Designing a minibinder for a hemerythrin-like protein from Roseimaritima

The surface this binder covers is mostly helical, with leucine and isoleucine side chains running between charged and polar residues. It belongs to a hemerythrin-like domain-containing protein from Roseimaritima, and the binder is a 63-residue chain with three helices.

Target sequence: MSEEKPGNRVTINAAFLQEIKADHQQLKELLDHLRQLSSQPQAIPNHCREYVDLLEQLCDQLAFHFTLEEAYGYFEDALESSPRLDNQACALRAQHAELFVLARDMADGAAQKNLQAVPHCEQLAEQFMTFDKALKAHESAELNLILAALEEDLGGGD

Starting binder: PSAEEIFSEFYEEYQRRQKENPGRDTDDILEELQEEFRKKYPGLTAEQAGKLAYLVVKLMRNQ

The predicted pose of the binder on its target:
Amino acid sequence: MSEEKPGNRVTINAAFLQEIKADHQQLKELLDHLRQLSSQPQAIPNHCREYVDLLEQLCDQLAFHFTLEEAYGYFEDALESSPRLDNQACALRAQHAELFVLARDMADGAAQKNLQAVPHCEQLAEQFMTFDKALKAHESAELNLILAALEEDLGGGD
Amino acid sequence: PSAEEIFSEFYEEYQRRQKENPGRDTDDILEELQEEFRKKYPGLTAEQAGKLAYLVVKLMRNQ
Repeated sequence: MSEEKPGNRVTINAAFLQEIKADHQQLKELLDHLRQLSSQPQAIPNHCREYVDLLEQLCDQLAFHFTLEEAYGYFEDALESSPRLDNQACALRAQHAELFVLARDMADGAAQKNLQAVPHCEQLAEQFMTFDKALKAHESAELNLILAALEEDLGGGD
Repeated sequence: PSAEEIFSEFYEEYQRRQKENPGRDTDDILEELQEEFRKKYPGLTAEQAGKLAYLVVKLMRNQ
């Protein structure tokens, strides 16, 4: 019996690239809007429904984003390359759940708090800034992982 | 050349083409570059060229 290889990896092609681009564009638009509102917490009371809705959309888009990344298999490429890349890939994959929990906590908190009270809005905005910093660091580390895996592949020349 | 060097060249060329024709479909630019880079670097597979395009998309989101 041959060991079953995951059948969920897809070749990077035009359809894959279009899907990734649409995902990244939607996520960027949500994050930019949340950054704008979170930079002025005193104005959030005038945009409460929108802020709650954006956080809910962020949770949905983030779940889709991580599913898309995991389906296209660049973590598996790194796992097959070297022990150093294996550790990085495992850590980054584990961060998907951690980031989603942070996003879910923000959305739940926003739905339950009185967003007419500026201190609650300041609390949520600070929470978002912490999340955004963690997401940016995660995305940078993923980029570096993909480059490192590509370097390994090119070094192999096969 | 290293993966970083190839990616830097790919990204710089992408930025140059986008700047020269801002109304152009970025998917078309990325497809052109994948084909061109595979000819320039014969050891580069279609999957590896696709990863270069994917990296551009990730960087553009952060801008």

Every structure here is a model, and every verdict on binding comes from a calculation on the interface, not from an experiment. Each variant is built on the current lead and compared with it. Replacements are always in the binder, and target residues are marked as such.

What does Q34L/G50V/L55F do to the starting design?

Result: predicted affinity decreases. In helix 3, V50 gains contact with target F16, while F55 keeps target L143 and I146 but trades L147 for E142. In helix 2, L34 loses the faint contact Q34 has with target L17. The binder shifts, and its T26 hydrogen bond to target K21 breaks. The added bulk may fit poorly, though no single replacement can be blamed.

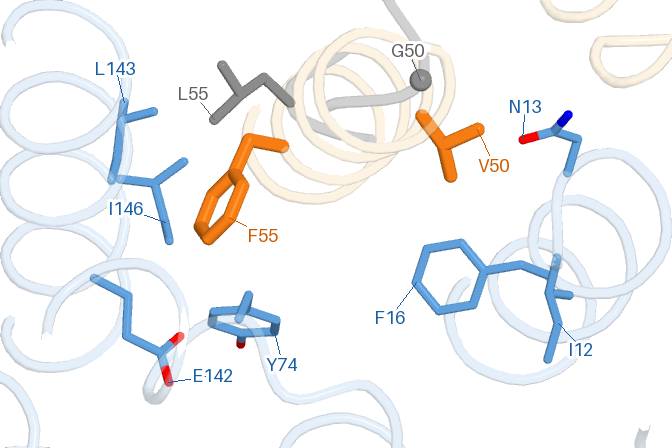
L55F and G50V near target F16, L143 and I146, with old side chains gray, new ones orange and target residues blue. Dashes in these pictures mark polar contacts in a single prediction; the text goes by what most predictions agree on, which may be fewer bonds.

How does A3V/E47L/G50Q fare?

Result: the calculation strongly disfavors it. In the current lead, A3 in helix 1 rests against target L150 and E151, and its backbone hydrogen-bonds to E151. E47 lies near the like-charged target D77, and G50 grazes target I12. The variant has no reliable bound arrangement, so its contacts cannot explain the loss.

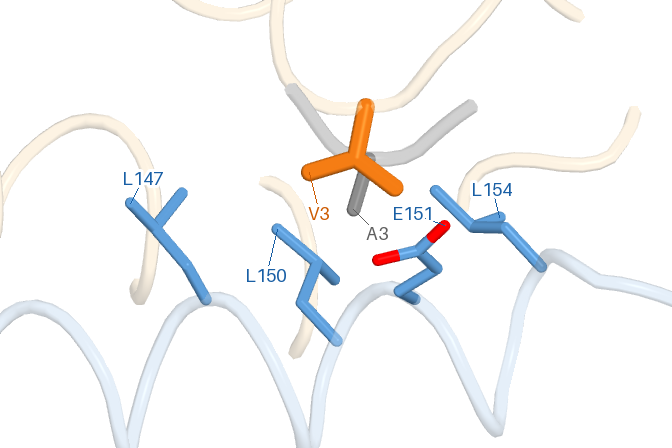
A3V with target L147, L150, E151 and L154.

What follows from I6L/K51T?

Result: the pair is predicted to stabilize the complex and enters the current lead. In helix 1, L6 packs against target L154, which I6 only brushes. T51 gives up the lysine's salt bridges to target D77 and D153 for light contact with target I12, I146 and L150. Binder Q48 also gains a hydrogen bond to target D153. These gains appear to outweigh the lost charge pairs.

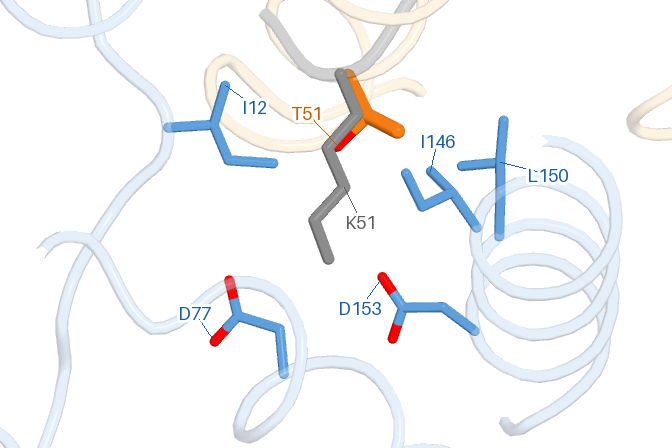
K51T among target I12, D77, I146, L150 and D153.

What happens with A3N/F7M?

Result: a much weaker binder is expected. Both replacements are in helix 1, where A3 meets target L150 and E151 and F7 lies against target L147. The model cannot place this variant with confidence, which leaves the cause open.

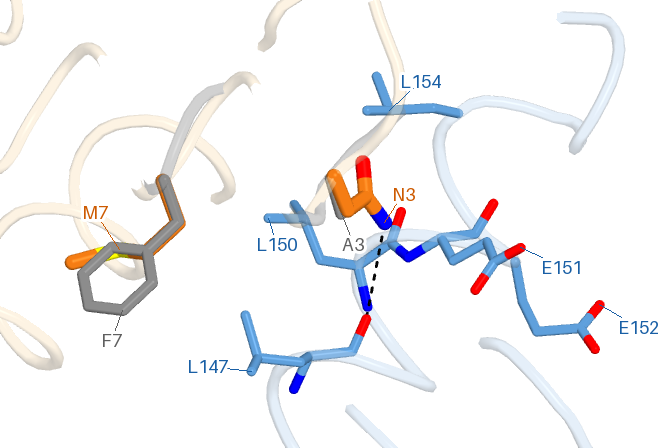
A3N and F7M beside target L147, L150 and E151.

What is the effect of T26D, in helix 2?

Result: predicted affinity is essentially unchanged, and T26 stays. A hydrogen bond to target K21 becomes a salt bridge. Charged groups pay to shed water when they pair, which may cancel the added attraction.

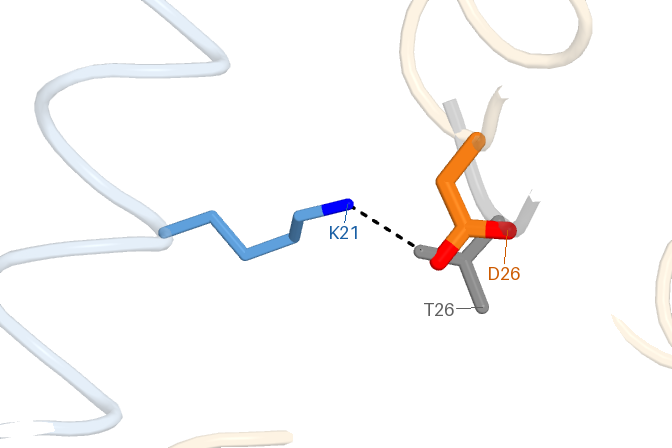
T26D beside target K21.

And D27L, one position along?

Result: the predicted effect is neutral, so the current lead stands. L27 trades the aspartate's salt bridge with target K21 for packing against target L17 and Q18, and the T26 hydrogen bond to target K21 also goes. Nonpolar contact seems to repay the polar losses about evenly.

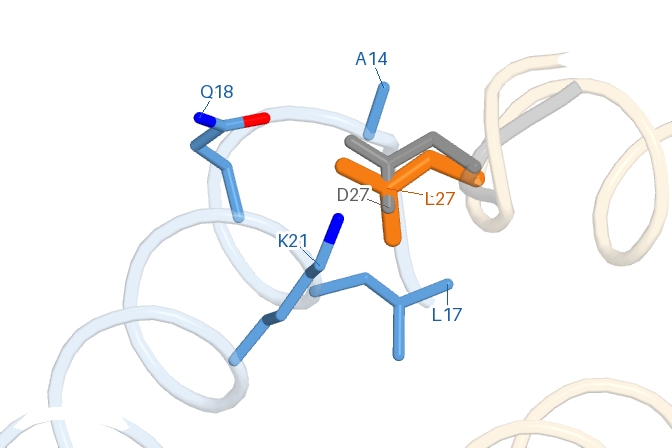
D27L with target A14, L17, Q18 and K21.

Where does A3R/E47N/Y54F lead?

Result: it is predicted to destabilize the complex severely. The replacements put a long, charged side chain at position 3, remove the charge that E47 now pairs with target R9, and strip the hydroxyl from Y54, which sits against target I20, Y74 and I146. No dependable model of the complex emerges to tell these effects apart.

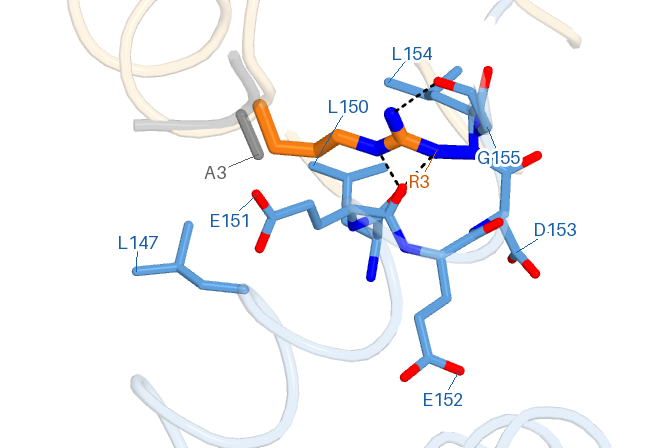
A3R near target L150, E151, D153 and L154.

What does the reversion L6I do?

Result: the calculation disfavors it. Packing against target L154 fades to a light touch, and the hydrogen bond from binder Q48 to target D153 disappears. This variant isolates position 6, so leucine itself contributes. Branching farther from the backbone than isoleucine probably helps it reach its partner.

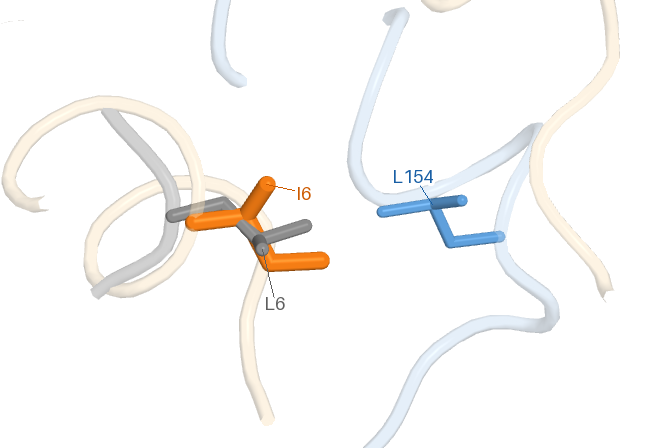
L6I next to target L154.

How does S2A/E47D/T51D compare?

Result: predicted affinity falls sharply. A2, just before helix 1, makes little contact, like the serine it replaces, and D47 preserves the salt bridge to target R9. D51 pairs with target R9 too and hydrogen-bonds to target Y72, but it lies near the negative target D153, whose bond to binder Q48 is lost. Repulsion is a plausible cause, though it is not tested alone.

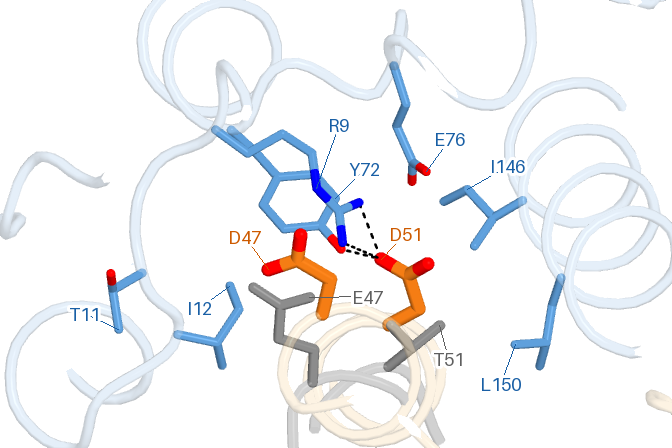
T51D and E47D with target R9, T11, Y72 and L150.

What comes of K58L, in helix 3?

Result: the calculation shows no clear preference, and K58 remains. The lysine forms salt bridges with target E69 and E142 and packs against target H24, L143 and I146. Leucine only skims the last two, while binder R61 gains a hydrogen bond to target H65. Those salt bridges seem to offer little net benefit.

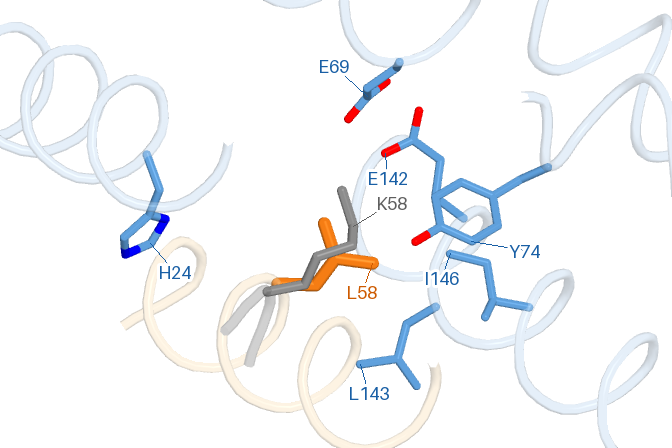
K58L amid target H24, E69, E142, L143 and I146.

What about T51E/K58S/L59V?

Result: the predicted effect is strongly negative. E51 pairs with target R9 but, like D51, brings negative charge close to target D153. S58 retains contact only with target L143, and the shorter V59 hardly reaches that residue. Repulsion and thinner packing could both contribute.

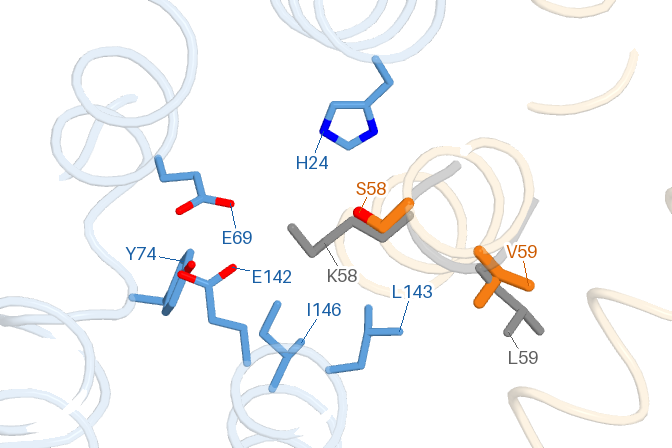
K58S and L59V near target E69, E142, L143 and I146.

Does E4K/F7L/L59E change the picture?

Result: it is expected to bind about as well as the current lead and is not carried forward. K4 still touches target L147, L7 loosens the contact F7 has there, and E59 still lies against target L143. These positions seem tolerant, perhaps because the carbon stems of long charged side chains can supply packing.

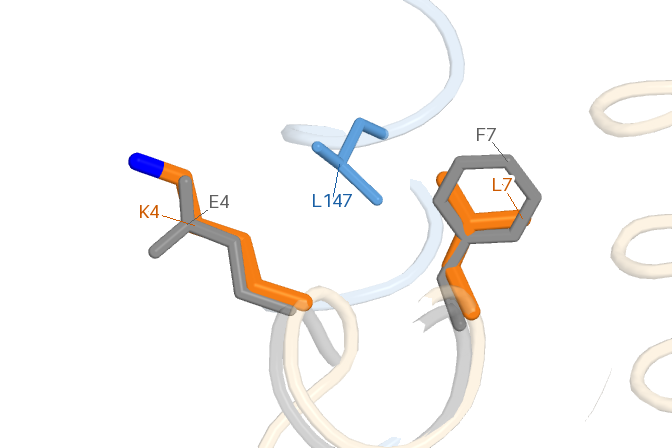
E4K and F7L beside target L147.

What does D27L/K58L/R61F bring?

Result: predicted affinity increases, and the variant becomes the current lead. L27 packs against target L17 and Q18, and L58 against target L143, at the cost of their predecessors' salt bridges. Near the end of helix 3, R61 touches target H24, whereas the ring of F61 spans target H24, Q25 and K28. Each leucine is neutral alone, which suggests that F61 matters, but it may need their company.

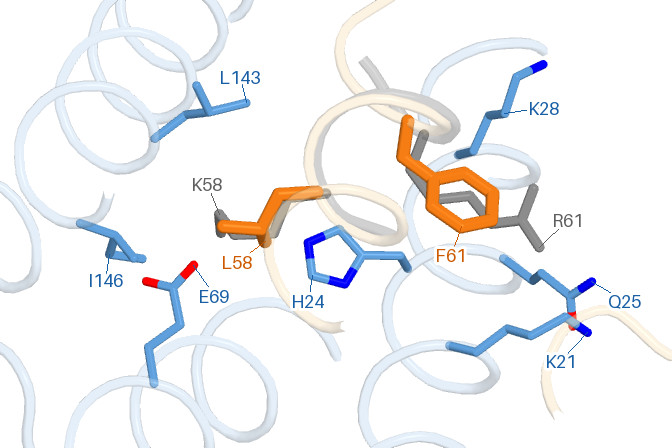
R61F and K58L with target H24, Q25, K28 and L143.

What is the effect of A3Y?

Result: a large destabilization of the complex is predicted. Tyrosine touches target L147 and E151 but loses the alanine's contact with target L150 and its backbone hydrogen bond. Binder L6 also parts from target L154, and binder L55 from target L143. A small residue probably lets helix 1 sit close, which fits the losses in variants carrying valine, asparagine or arginine here.

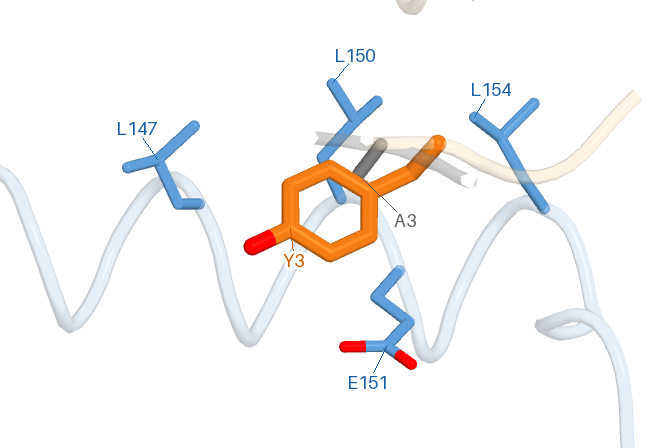
A3Y against target L147, L150, E151 and L154.

How does V57L, in helix 3, turn out?

Result: it is expected to be a stronger binder and takes over as the current lead. Valine contacts target I20 and K21, while leucine contacts target L17 and I20, both nonpolar. Binder Y54 gains target I12, and binder F61 exchanges target Q25 for target L27 and E139. The longer side chain seems to fill this hydrophobic patch better.

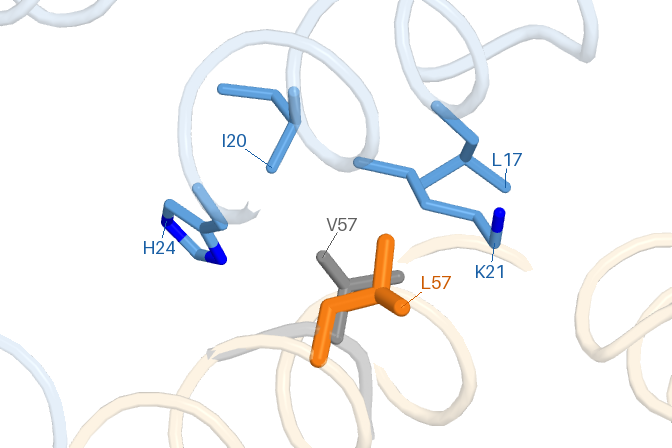
V57L with target L17, I20, K21 and H24.

What happens with A53V/L55K/L57F?

Result: the calculation disfavors it by a wide margin. V53 improves contact with target L17, but K55 keeps only L147 of the leucine's target partners, L143, I146 and L147. F57 trades target I20 for K21, and binder L6 loses target L154. A charge on a nonpolar surface and an oversized ring are both possible causes.

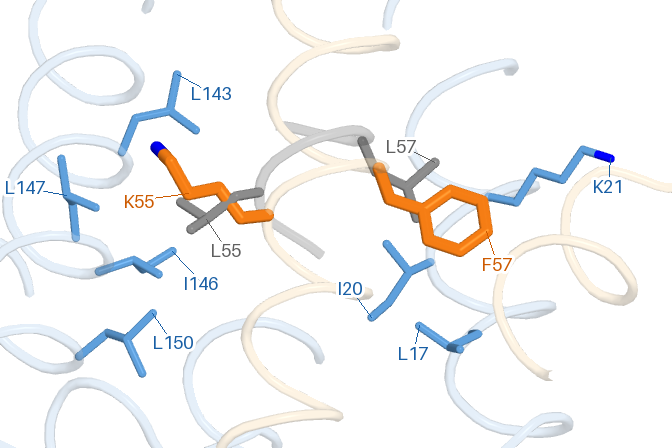
L57F and L55K with target L17, I20, L143, I146 and L147.

And A3R/Q48L?

Result: the predicted effect is negative. R3 gains a salt bridge to target D153 but forfeits the backbone bond to target E151. L48 loses the glutamine's hydrogen bond to target D153 and its packing on target L154, and it only grazes target L150. Binder T51 and L52 also lose target L150. One new charge pair apparently cannot repay this loosening.

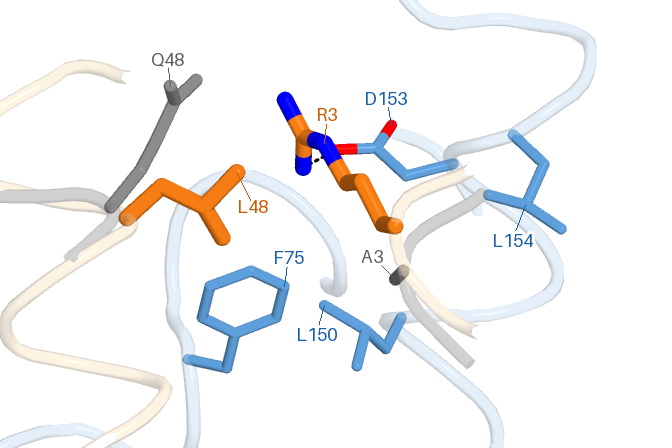
A3R and Q48L near target L150, D153 and L154, with the old binder superimposed on the new pose.

The best design overall carries I6L/D27L/K51T/V57L/K58L/R61F. Its interface is modelled with confidence, and its predicted affinity is far above that of the starting binder.

Final binder: PSAEELFSEFYEEYQRRQKENPGRDTLDILEELQEEFRKKYPGLTAEQAGTLAYLVLLLMFNQ

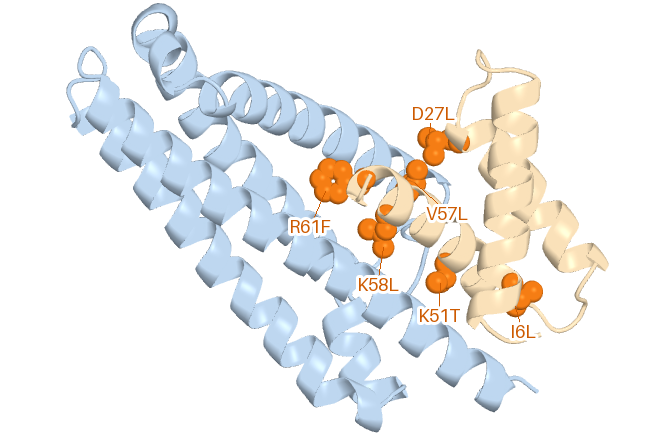
The whole final complex, with the target pale blue, the binder pale orange and side chains that differ from the start as orange spheres.

For this target, the predictions favor close nonpolar packing held by a few hydrogen bonds. Single replacements give the firmest lessons: alanine over tyrosine at binder position 3, against target L150 and E151; leucine over isoleucine at 6, against target L154; and leucine over valine at 57, against target L17 and I20.

Helix 3 carries most of the modelled interface, although the evidence for its other positions comes largely from combined replacements. The favored pattern has polar Q48 bonding to target D153, small neutral T51 beside target L150, aromatic Y54 across target I12, F16, L17 and I20, and aliphatic L55 on target L143, I146 and L147. Aromatic F61 lies over target H24, L27 and K28, accompanied by leucines at binder positions 27 and 58.

The calculations argue against enlarging binder position 3 and, less directly, against an acid at 51 or lysine or phenylalanine at 55. They give little reason to pursue salt bridges for their own sake, since adding one at 26 or removing them at 27 or 58 alone leaves predicted affinity about the same.